Designing a minibinder against a bacterial DUF1330 domain-containing protein

Target sequence: MSAYVVTHVRVHDADEYEGFLAAAMPLFKKWGGEIVVGSTECTALEGECPSRVVVQRFPDADSARGFYESEERRNLRDATSECCTFHAILLGDDA

Starting binder: ESEFEIFKDRVKKLKKYFKKLKKKGDLPEKDEKIMTRRFKVLENFIKGMEKGDDDDPELLEAAEKLLQFLEKIINRYAAAVNN

The two are predicted to dock like this:
Amino acid sequence: MSAYVVTHVRVHDADEYEGFLAAAMPLFKKWGGEIVVGSTECTALEGECPSRVVVQRFPDADSARGFYESEERRNLRDATSECCTFHAILLGDDA
Amino acid sequence: ESEFEIFKDRVKKLKKYFKKLKKKGDLPEKDEKIMTRRFKVLENFIKGMEKGDDDDPELLEAAEKLLQFLEKIINRYAAAVNN
């Protein structure tokens, strides 16, 4: 039913990353995304962790894919490609 | 004028201002290429909104945020070029 995306990011340029997030948020909401948990700092309980982890929820996996594969998001990432090392992992895929 | 028409005019003016800064200063090739790409993204948002003919407030808001980001970056370039 619901799909979850775990993102982790290492920020290289704080201003560019902030610009990406600000522009991406309306697109994220358009696709039904919600922030479940977000942290600007993580504590490693075992191993290493990235500096920022955000857990997102979407109505379904297609909505999550729609956001991440949208032309608008792809273009925005290209325009802010130097901001960060960004990983997104889709969980709860019912397809 | 509509909010979308005002937005388009702001993009046009900002692009013109950036071109003037390029001519005044010696911008690194990487920064020039990145900014050109960013303006292309804004132009793609505009094309998408013109094609759709629908009111898409999320798309306009995303484009507005990107424009604000570009304004911030260009102001940093203006400070560097004038120093």

Every structure and outcome here is computed by a prediction model, not measured in an assay.

Problem: How does G48S/E58H/A62S compare with the starting binder?

Solution: It is predicted to improve binding and becomes the current lead. In helix 3, Ser62 keeps alanine's packing against target Pro26 and Leu27 and adds a hydrogen bond to the Ala23 backbone. His58 lies against target Pro26 and Lys30, as glutamate did, while Ser48 in helix 2 just reaches target Glu72. The added hydrogen bond plausibly helps, though no mutation is tested alone.

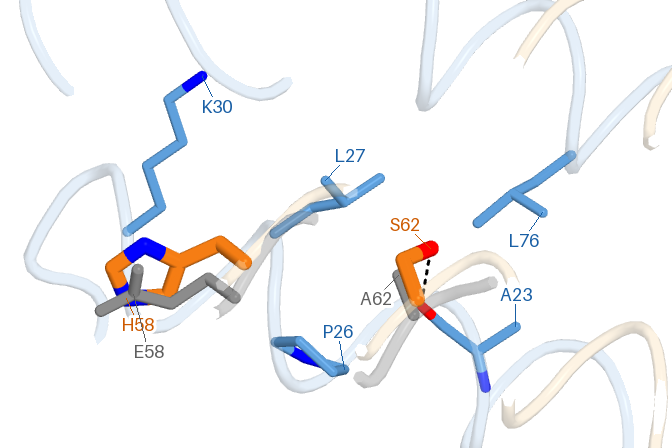
A62S and E58H near target Ala23, Pro26, Leu27 and Lys30, with old side chains gray, new ones orange and target residues blue. Here and below, any dashes link polar atoms that lie close in one sampled model; the discussion ignores those that don't recur across predictions.

Problem: What does E61K, in helix 3, do to the current lead?

Solution: Predicted affinity falls sharply, so the lead stands. Both side chains rest on target Pro26, and although binder Arg37 loses its packing against target Asp78, the contacts hardly explain so large a drop. A positive charge may be unwelcome near the target's Lys29 and Lys30.

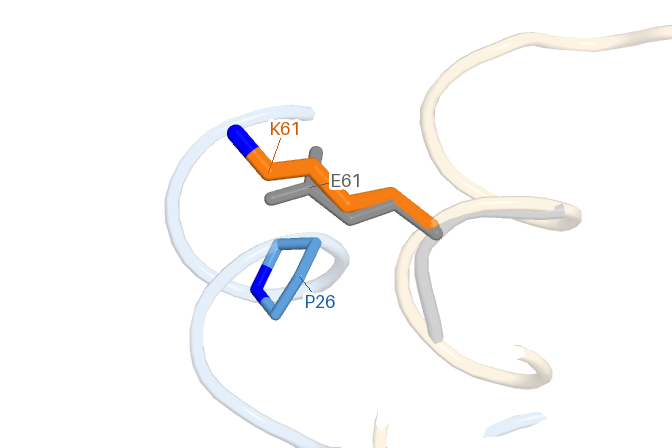
E61K beside target Pro26.

Problem: How does R37Y, in helix 2, fare?

Solution: It scores far below the lead and is dropped. Arg37 lay against target Asp78 and hydrogen-bonded to its backbone; with tyrosine, the model cannot place the binder reliably. A bulky, rigid ring may fit this spot poorly.

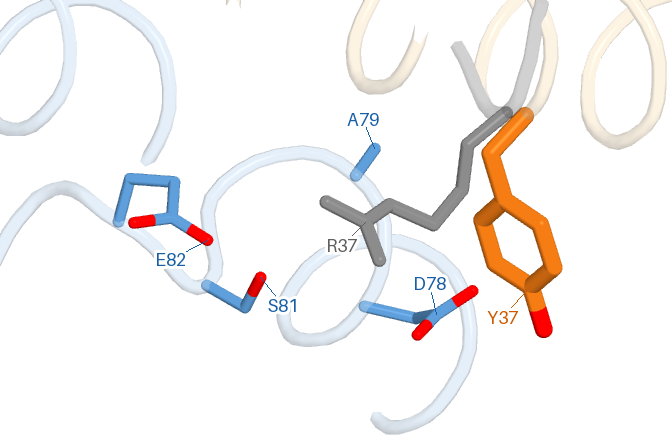
R37Y laid onto the earlier design's pose, near target Asp78, Ala79, Ser81 and Glu82.

Problem: What happens with R38W, also in helix 2?

Solution: Predicted binding is stronger, and this variant becomes the lead. Arginine formed a salt bridge with target Glu16 and contacted Ala79. Tryptophan hydrogen-bonds to Glu16 and packs against it, Gly19 and Thr80. Its broad ring probably suits the surface left open by a glycine, while still offering an NH donor. Some contacts elsewhere go, but binder Arg37 takes over the Glu16 salt bridge and binder Lys30 pairs with target Asp13.

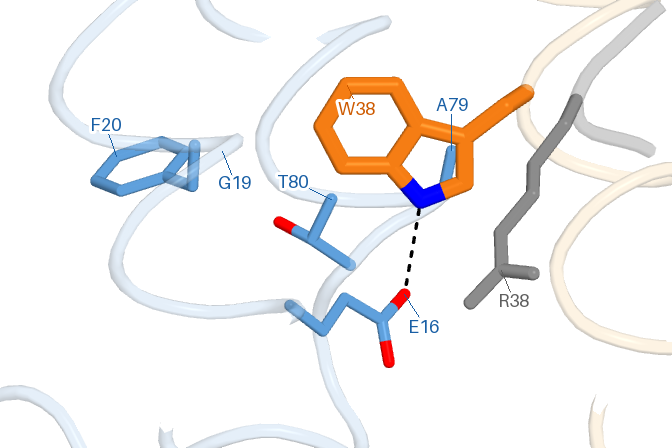
R38W among target Glu16, Gly19, Phe20, Ala79 and Thr80.

Problem: How does W38F compare with the current lead?

Solution: It is predicted to impair binding, so Trp38 stays. Phenylalanine covers target Gly19, Ala79 and Thr80 but loses both the packing and the hydrogen bond with Glu16. Binder Asp31 also comes close to the like-charged target Asp15. Tryptophan's size and NH, rather than aromatic character alone, appear to matter.

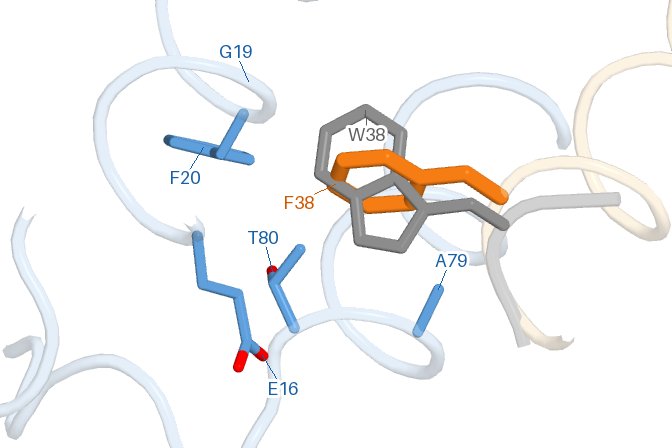
W38F among target Glu16, Gly19, Phe20, Ala79 and Thr80.

Problem: What is the effect of L59M/E61I/R76T, all in helix 3?

Solution: The variant scores far below the lead and is set aside. Met59 and Ile61 keep their predecessors' contacts with target Glu72 and Pro26, respectively. Thr76, short and uncharged, loses arginine's salt bridge to target Asp15. That is the most visible cost, though the other mutations may share the blame.

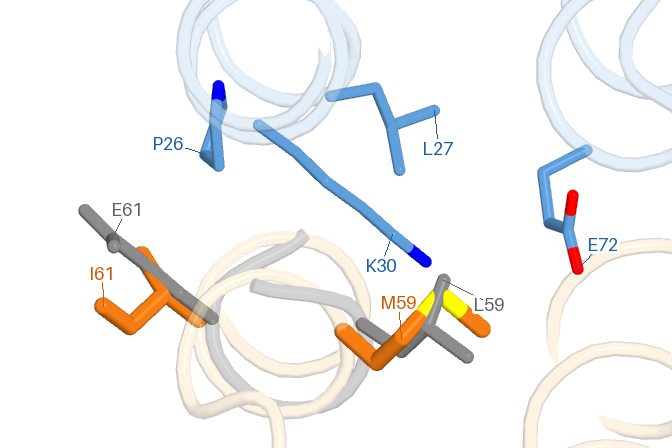
L59M and E61I near target Pro26, Leu27, Lys30 and Glu72.

Problem: How does the binder respond to L59N/K65R/F69I?

Solution: Predicted binding is much weaker, and the lead is unchanged. Leu59 had packed against target Glu72, Lys65 against Ala22 and Ala23, and Phe69 against Asp15, Glu16 and Gly19. The variant has no dependable pose, so its contacts cannot be read. Losing the leucine and the flat ring may strip too much nonpolar surface from helix 3.

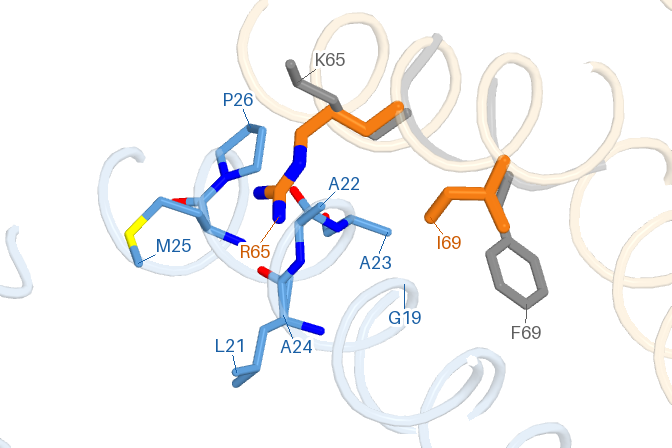
F69I and K65R laid onto the earlier design's pose, near target Gly19, Ala22 and Ala23.

Problem: Where does K33R/F45L/L66T rank?

Solution: It scores above the lead and replaces it. In helix 2, Arg33 forms a salt bridge with target Glu82, where lysine had no lasting contact. Leu45 keeps phenylalanine's contact with target Glu72 but gives up Leu27, and Thr66 only grazes target Ala23, which leucine packed against. Binder Trp38 now reaches target Leu76. The new charge pair may help, or smaller side chains may let Trp38 settle better; this variant cannot separate the two.

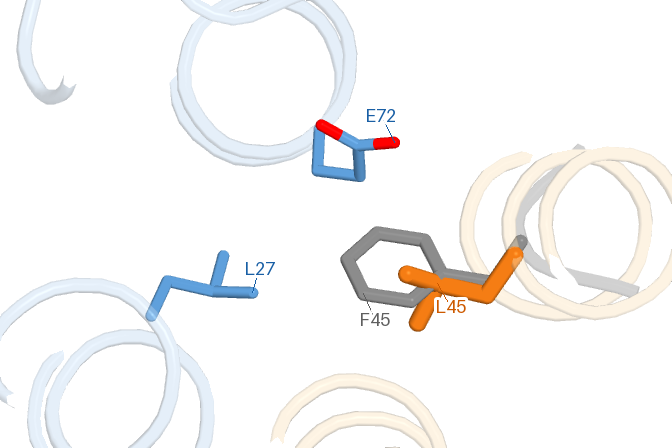
F45L near target Leu27 and Glu72.

Problem: What does D9E/E61A/N83Q do?

Solution: Predicted affinity is about the same, and the lead is retained. Binder positions 9, in helix 1, and 83, at the chain's end, make no lasting target contact before or after. Ala61 still rests on target Pro26. Glutamate thus seems dispensable here, suggesting that E61K suffered from adding lysine more than from removing the acid.

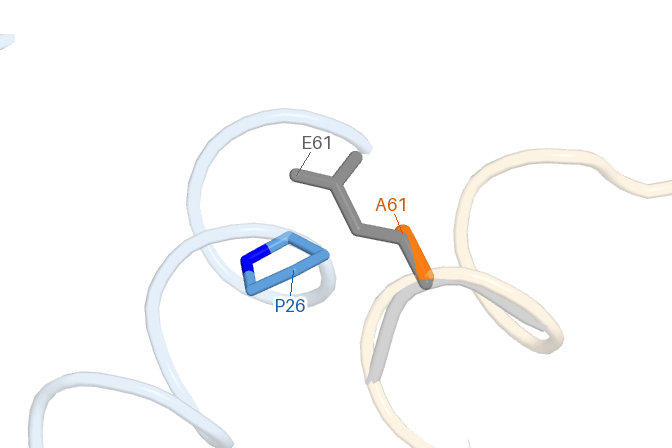
E61A beside target Pro26.

Problem: How does K12R/R37G/K65A compare?

Solution: It scores level with the lead, which stays. Binder position 12 remains off the interface, and Ala65 packs against target Ala22 and Ala23 as lysine did. Gly37 gives up arginine's salt bridge to target Glu16 and hydrogen bond to the Ala79 backbone, at no evident net cost. This suggests that R37Y suffered from the added ring rather than the missing arginine.

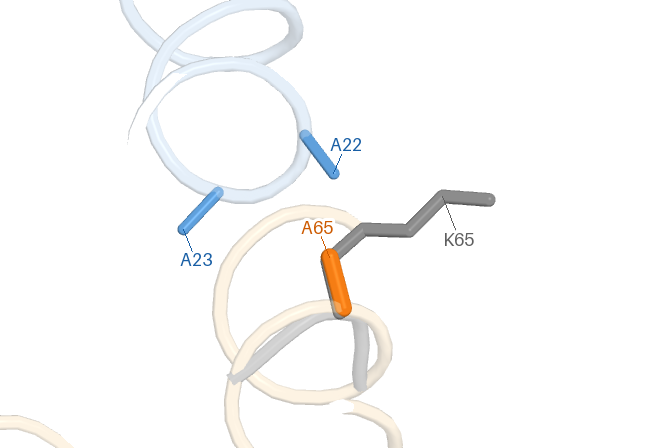
K65A beside target Ala22 and Ala23.

Problem: What follows from I34Y/K51R/F69S?

Solution: Predicted affinity drops steeply, and the variant is discarded. Tyr34 lies against target Glu16 as isoleucine did, and Arg51 newly brushes target Glu71. Ser69 barely reaches target Gly19, whereas phenylalanine covered both Gly19 and Glu16. Binder Trp38 also loses its packing on Glu16. Removing the ring at 69 is a likely cause, though Tyr34 could also disturb this patch.

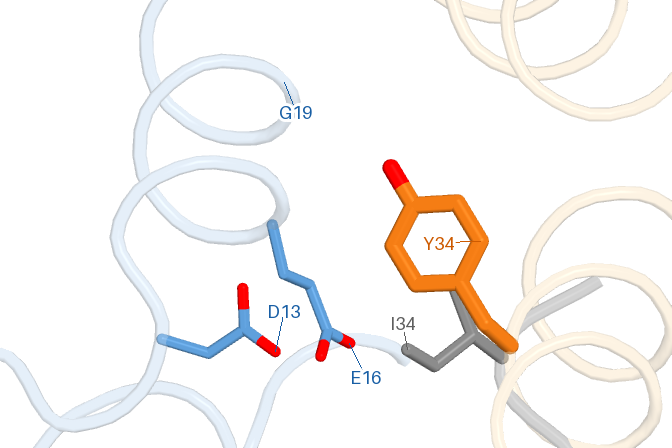
I34Y near target Asp13, Glu16 and Gly19.

Problem: How does W38M/K51A/H58Q fare?

Solution: It is predicted to impair binding severely, so the lead holds. Trp38 spanned target Glu16, Gly19, Phe20, Leu76 and Thr80; methionine keeps only Leu76, and binder Arg37 loses its polar contacts. Gln58 loses histidine's contact with target Lys29, while binder position 51 touches the target in neither form. In line with W38F, losing tryptophan probably accounts for much of the fall.

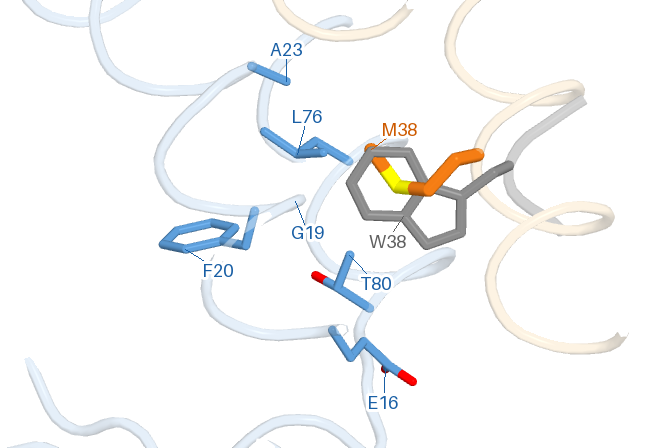
W38M among target Glu16, Gly19, Phe20, Ala23, Leu76 and Thr80.

Problem: What is the result of E5D/R37G/K65A?

Solution: Predicted binding is essentially unchanged, and nothing is carried forward. Binder position 5, in helix 1, has no lasting target contact either way. Once more Gly37 sheds arginine's polar contacts and only grazes target Ala79, while Ala65 preserves the packing on target Ala22 and Ala23. Neither long side chain appears essential.

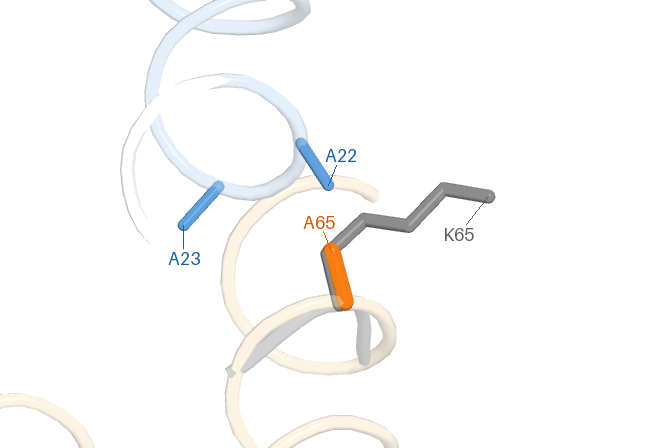
K65A next to target Ala22 and Ala23.

Problem: How does R37K/L59Y/T66K compare with the current lead?

Solution: The two score about equally, so the lead remains. Lys37 stays against target Ala79, loses the backbone hydrogen bond and switches its salt bridge from Glu16 to Glu82. Tyr59 adds target Leu27 and Lys30 to leucine's Glu72 contact, but binder Leu45 loses Glu72. Lys66, like threonine, touches the target only lightly. Gains and losses may cancel.

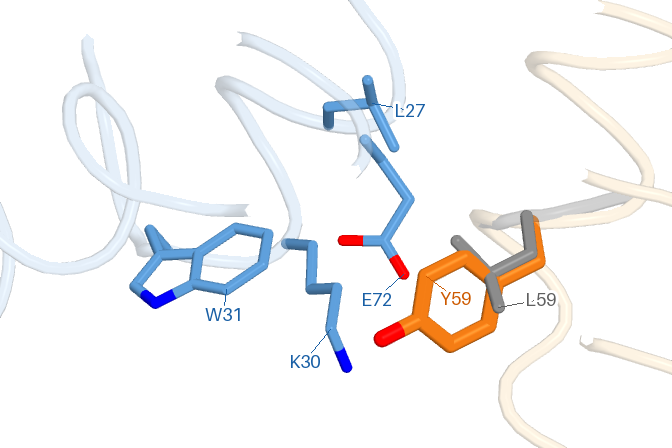
L59Y near target Leu27, Lys30, Trp31 and Glu72.

Problem: What does K47R, in helix 2, change?

Solution: Predicted affinity holds steady, and the lead keeps Lys47. Neither side chain makes lasting contact with the target, and the charge is conserved, so little effect would be expected.

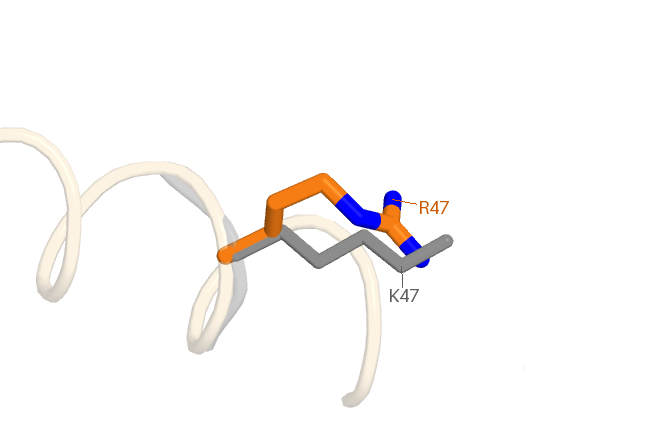
K47R, with no target residue close enough to be drawn.

Problem: Where does R37W/S48A/F69Y rank?

Solution: It scores far below the lead and is not kept. Trp37 packs against target Asp78 and Ala79 without arginine's polar contacts. Ala48 loses serine's hydrogen bond to target Glu72, while Tyr69 keeps phenylalanine's contacts and adds target Asp15. Binder Trp38 loses its hold on target Glu16. Since glycine and lysine were tolerated at 37 and tyrosine was not, another ring there is a reasonable, though unproven, suspect.

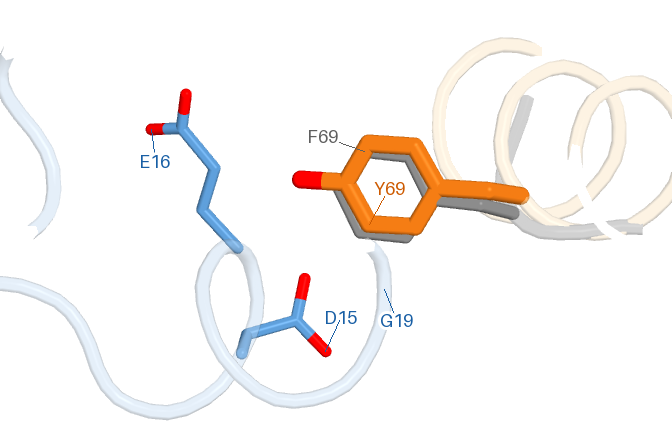
F69Y near target Asp15, Glu16 and Gly19.

Problem: What happens with W38K/H58D/S62V?

Solution: Predicted binding is far weaker, leaving the lead in place. Lys38 merely grazes target Thr80, abandoning the broad patch tryptophan covered. Asp58 keeps target Lys30 but loses Pro26 and Lys29. Val62 still packs against target Pro26 and Leu27 and adds Leu76, but has no hydroxyl for the Ala23 backbone. Any of these losses could contribute, with tryptophan's probably the largest.

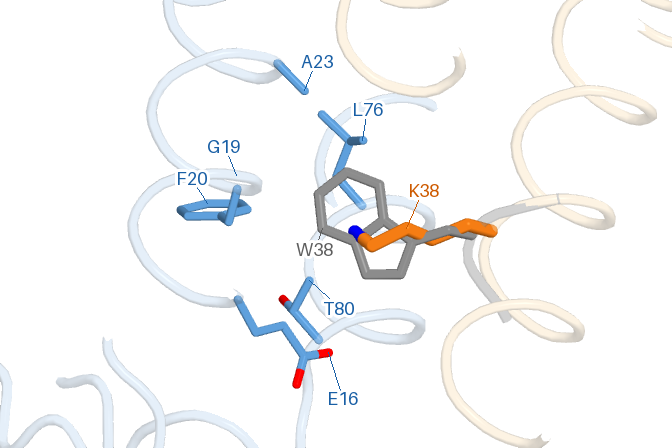
W38K among target Glu16, Gly19, Phe20, Ala23, Leu76 and Thr80.

Problem: How does I34R/S62K/K65M fare?

Solution: Predicted affinity falls heavily, and the lead is kept. Ile34 had packed against target Glu16, Ser62 against Pro26 and Leu27, and Lys65 against Ala22 and Ala23. The model finds no trustworthy arrangement for the variant, so contacts cannot identify the cause. A long, charged lysine may crowd the spot where serine reached the target's backbone.

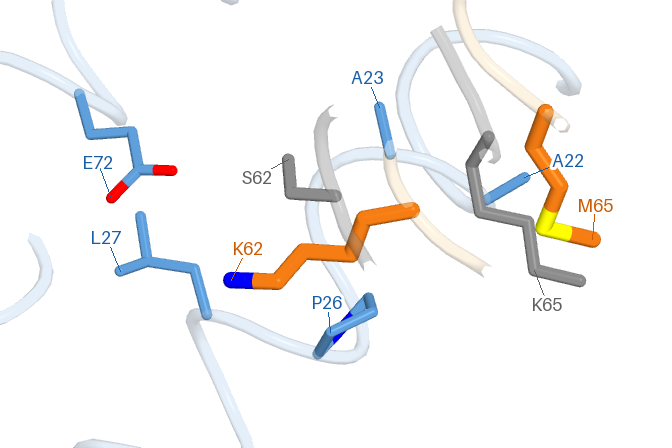
S62K and K65M laid onto the earlier design's pose, near target Ala22, Ala23, Pro26 and Leu27.

The best design combines G48S/E58H/A62S, R38W and K33R/F45L/L66T. It scores far above the starting binder, and its interface is predicted with confidence.

Final binder: ESEFEIFKDRVKKLKKYFKKLKKKGDLPEKDERIMTRWFKVLENLIKSMEKGDDDDPHLLESAEKTLQFLEKIINRYAAAVNN

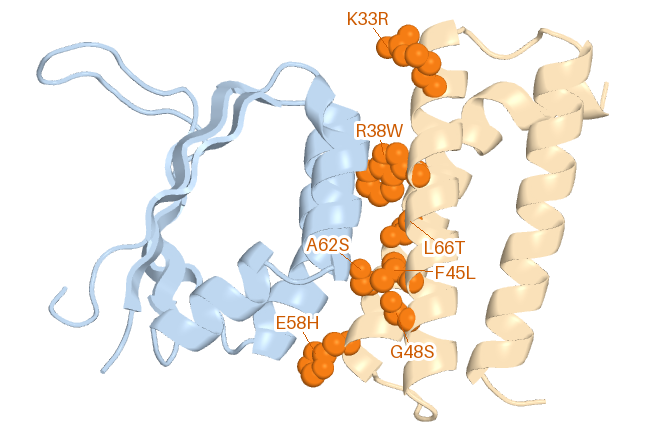
The final complex, with the target pale blue, the binder pale orange and side chains that differ from the start as orange spheres.

The predictions favor a binder whose helices 2 and 3 cover the target's helical face. The clearest preference is tryptophan at binder position 38, lying across target Gly19, Phe20, Leu76 and Thr80 and hydrogen-bonding to Glu16. Beside it, they favor keeping Ile34 against target Glu16 and Phe69 over Glu16 and Gly19, although these were only replaced alongside other mutations.

Also on evidence from combined mutations, they favor a small hydrogen-bond donor at binder position 62 for the target's Ala23 backbone, serine at 48 for target Glu72, and histidine at 58 against target Pro26, Lys29 and Lys30. Positive side chains meet the target's acids at the edges: binder Lys30 with Asp13, Arg33 with Glu82, and Lys72 and Arg76 with Asp15.

Binder position 37 tolerates glycine or lysine, 59 tolerates tyrosine, and 61 and 65 tolerate alanine, while conservative swaps away from the interface change little. The predictions argue against replacing Trp38, putting an aromatic ring at 37 or lysine at 61, and, less certainly, enlarging Ser62 or removing Phe69 or Arg76.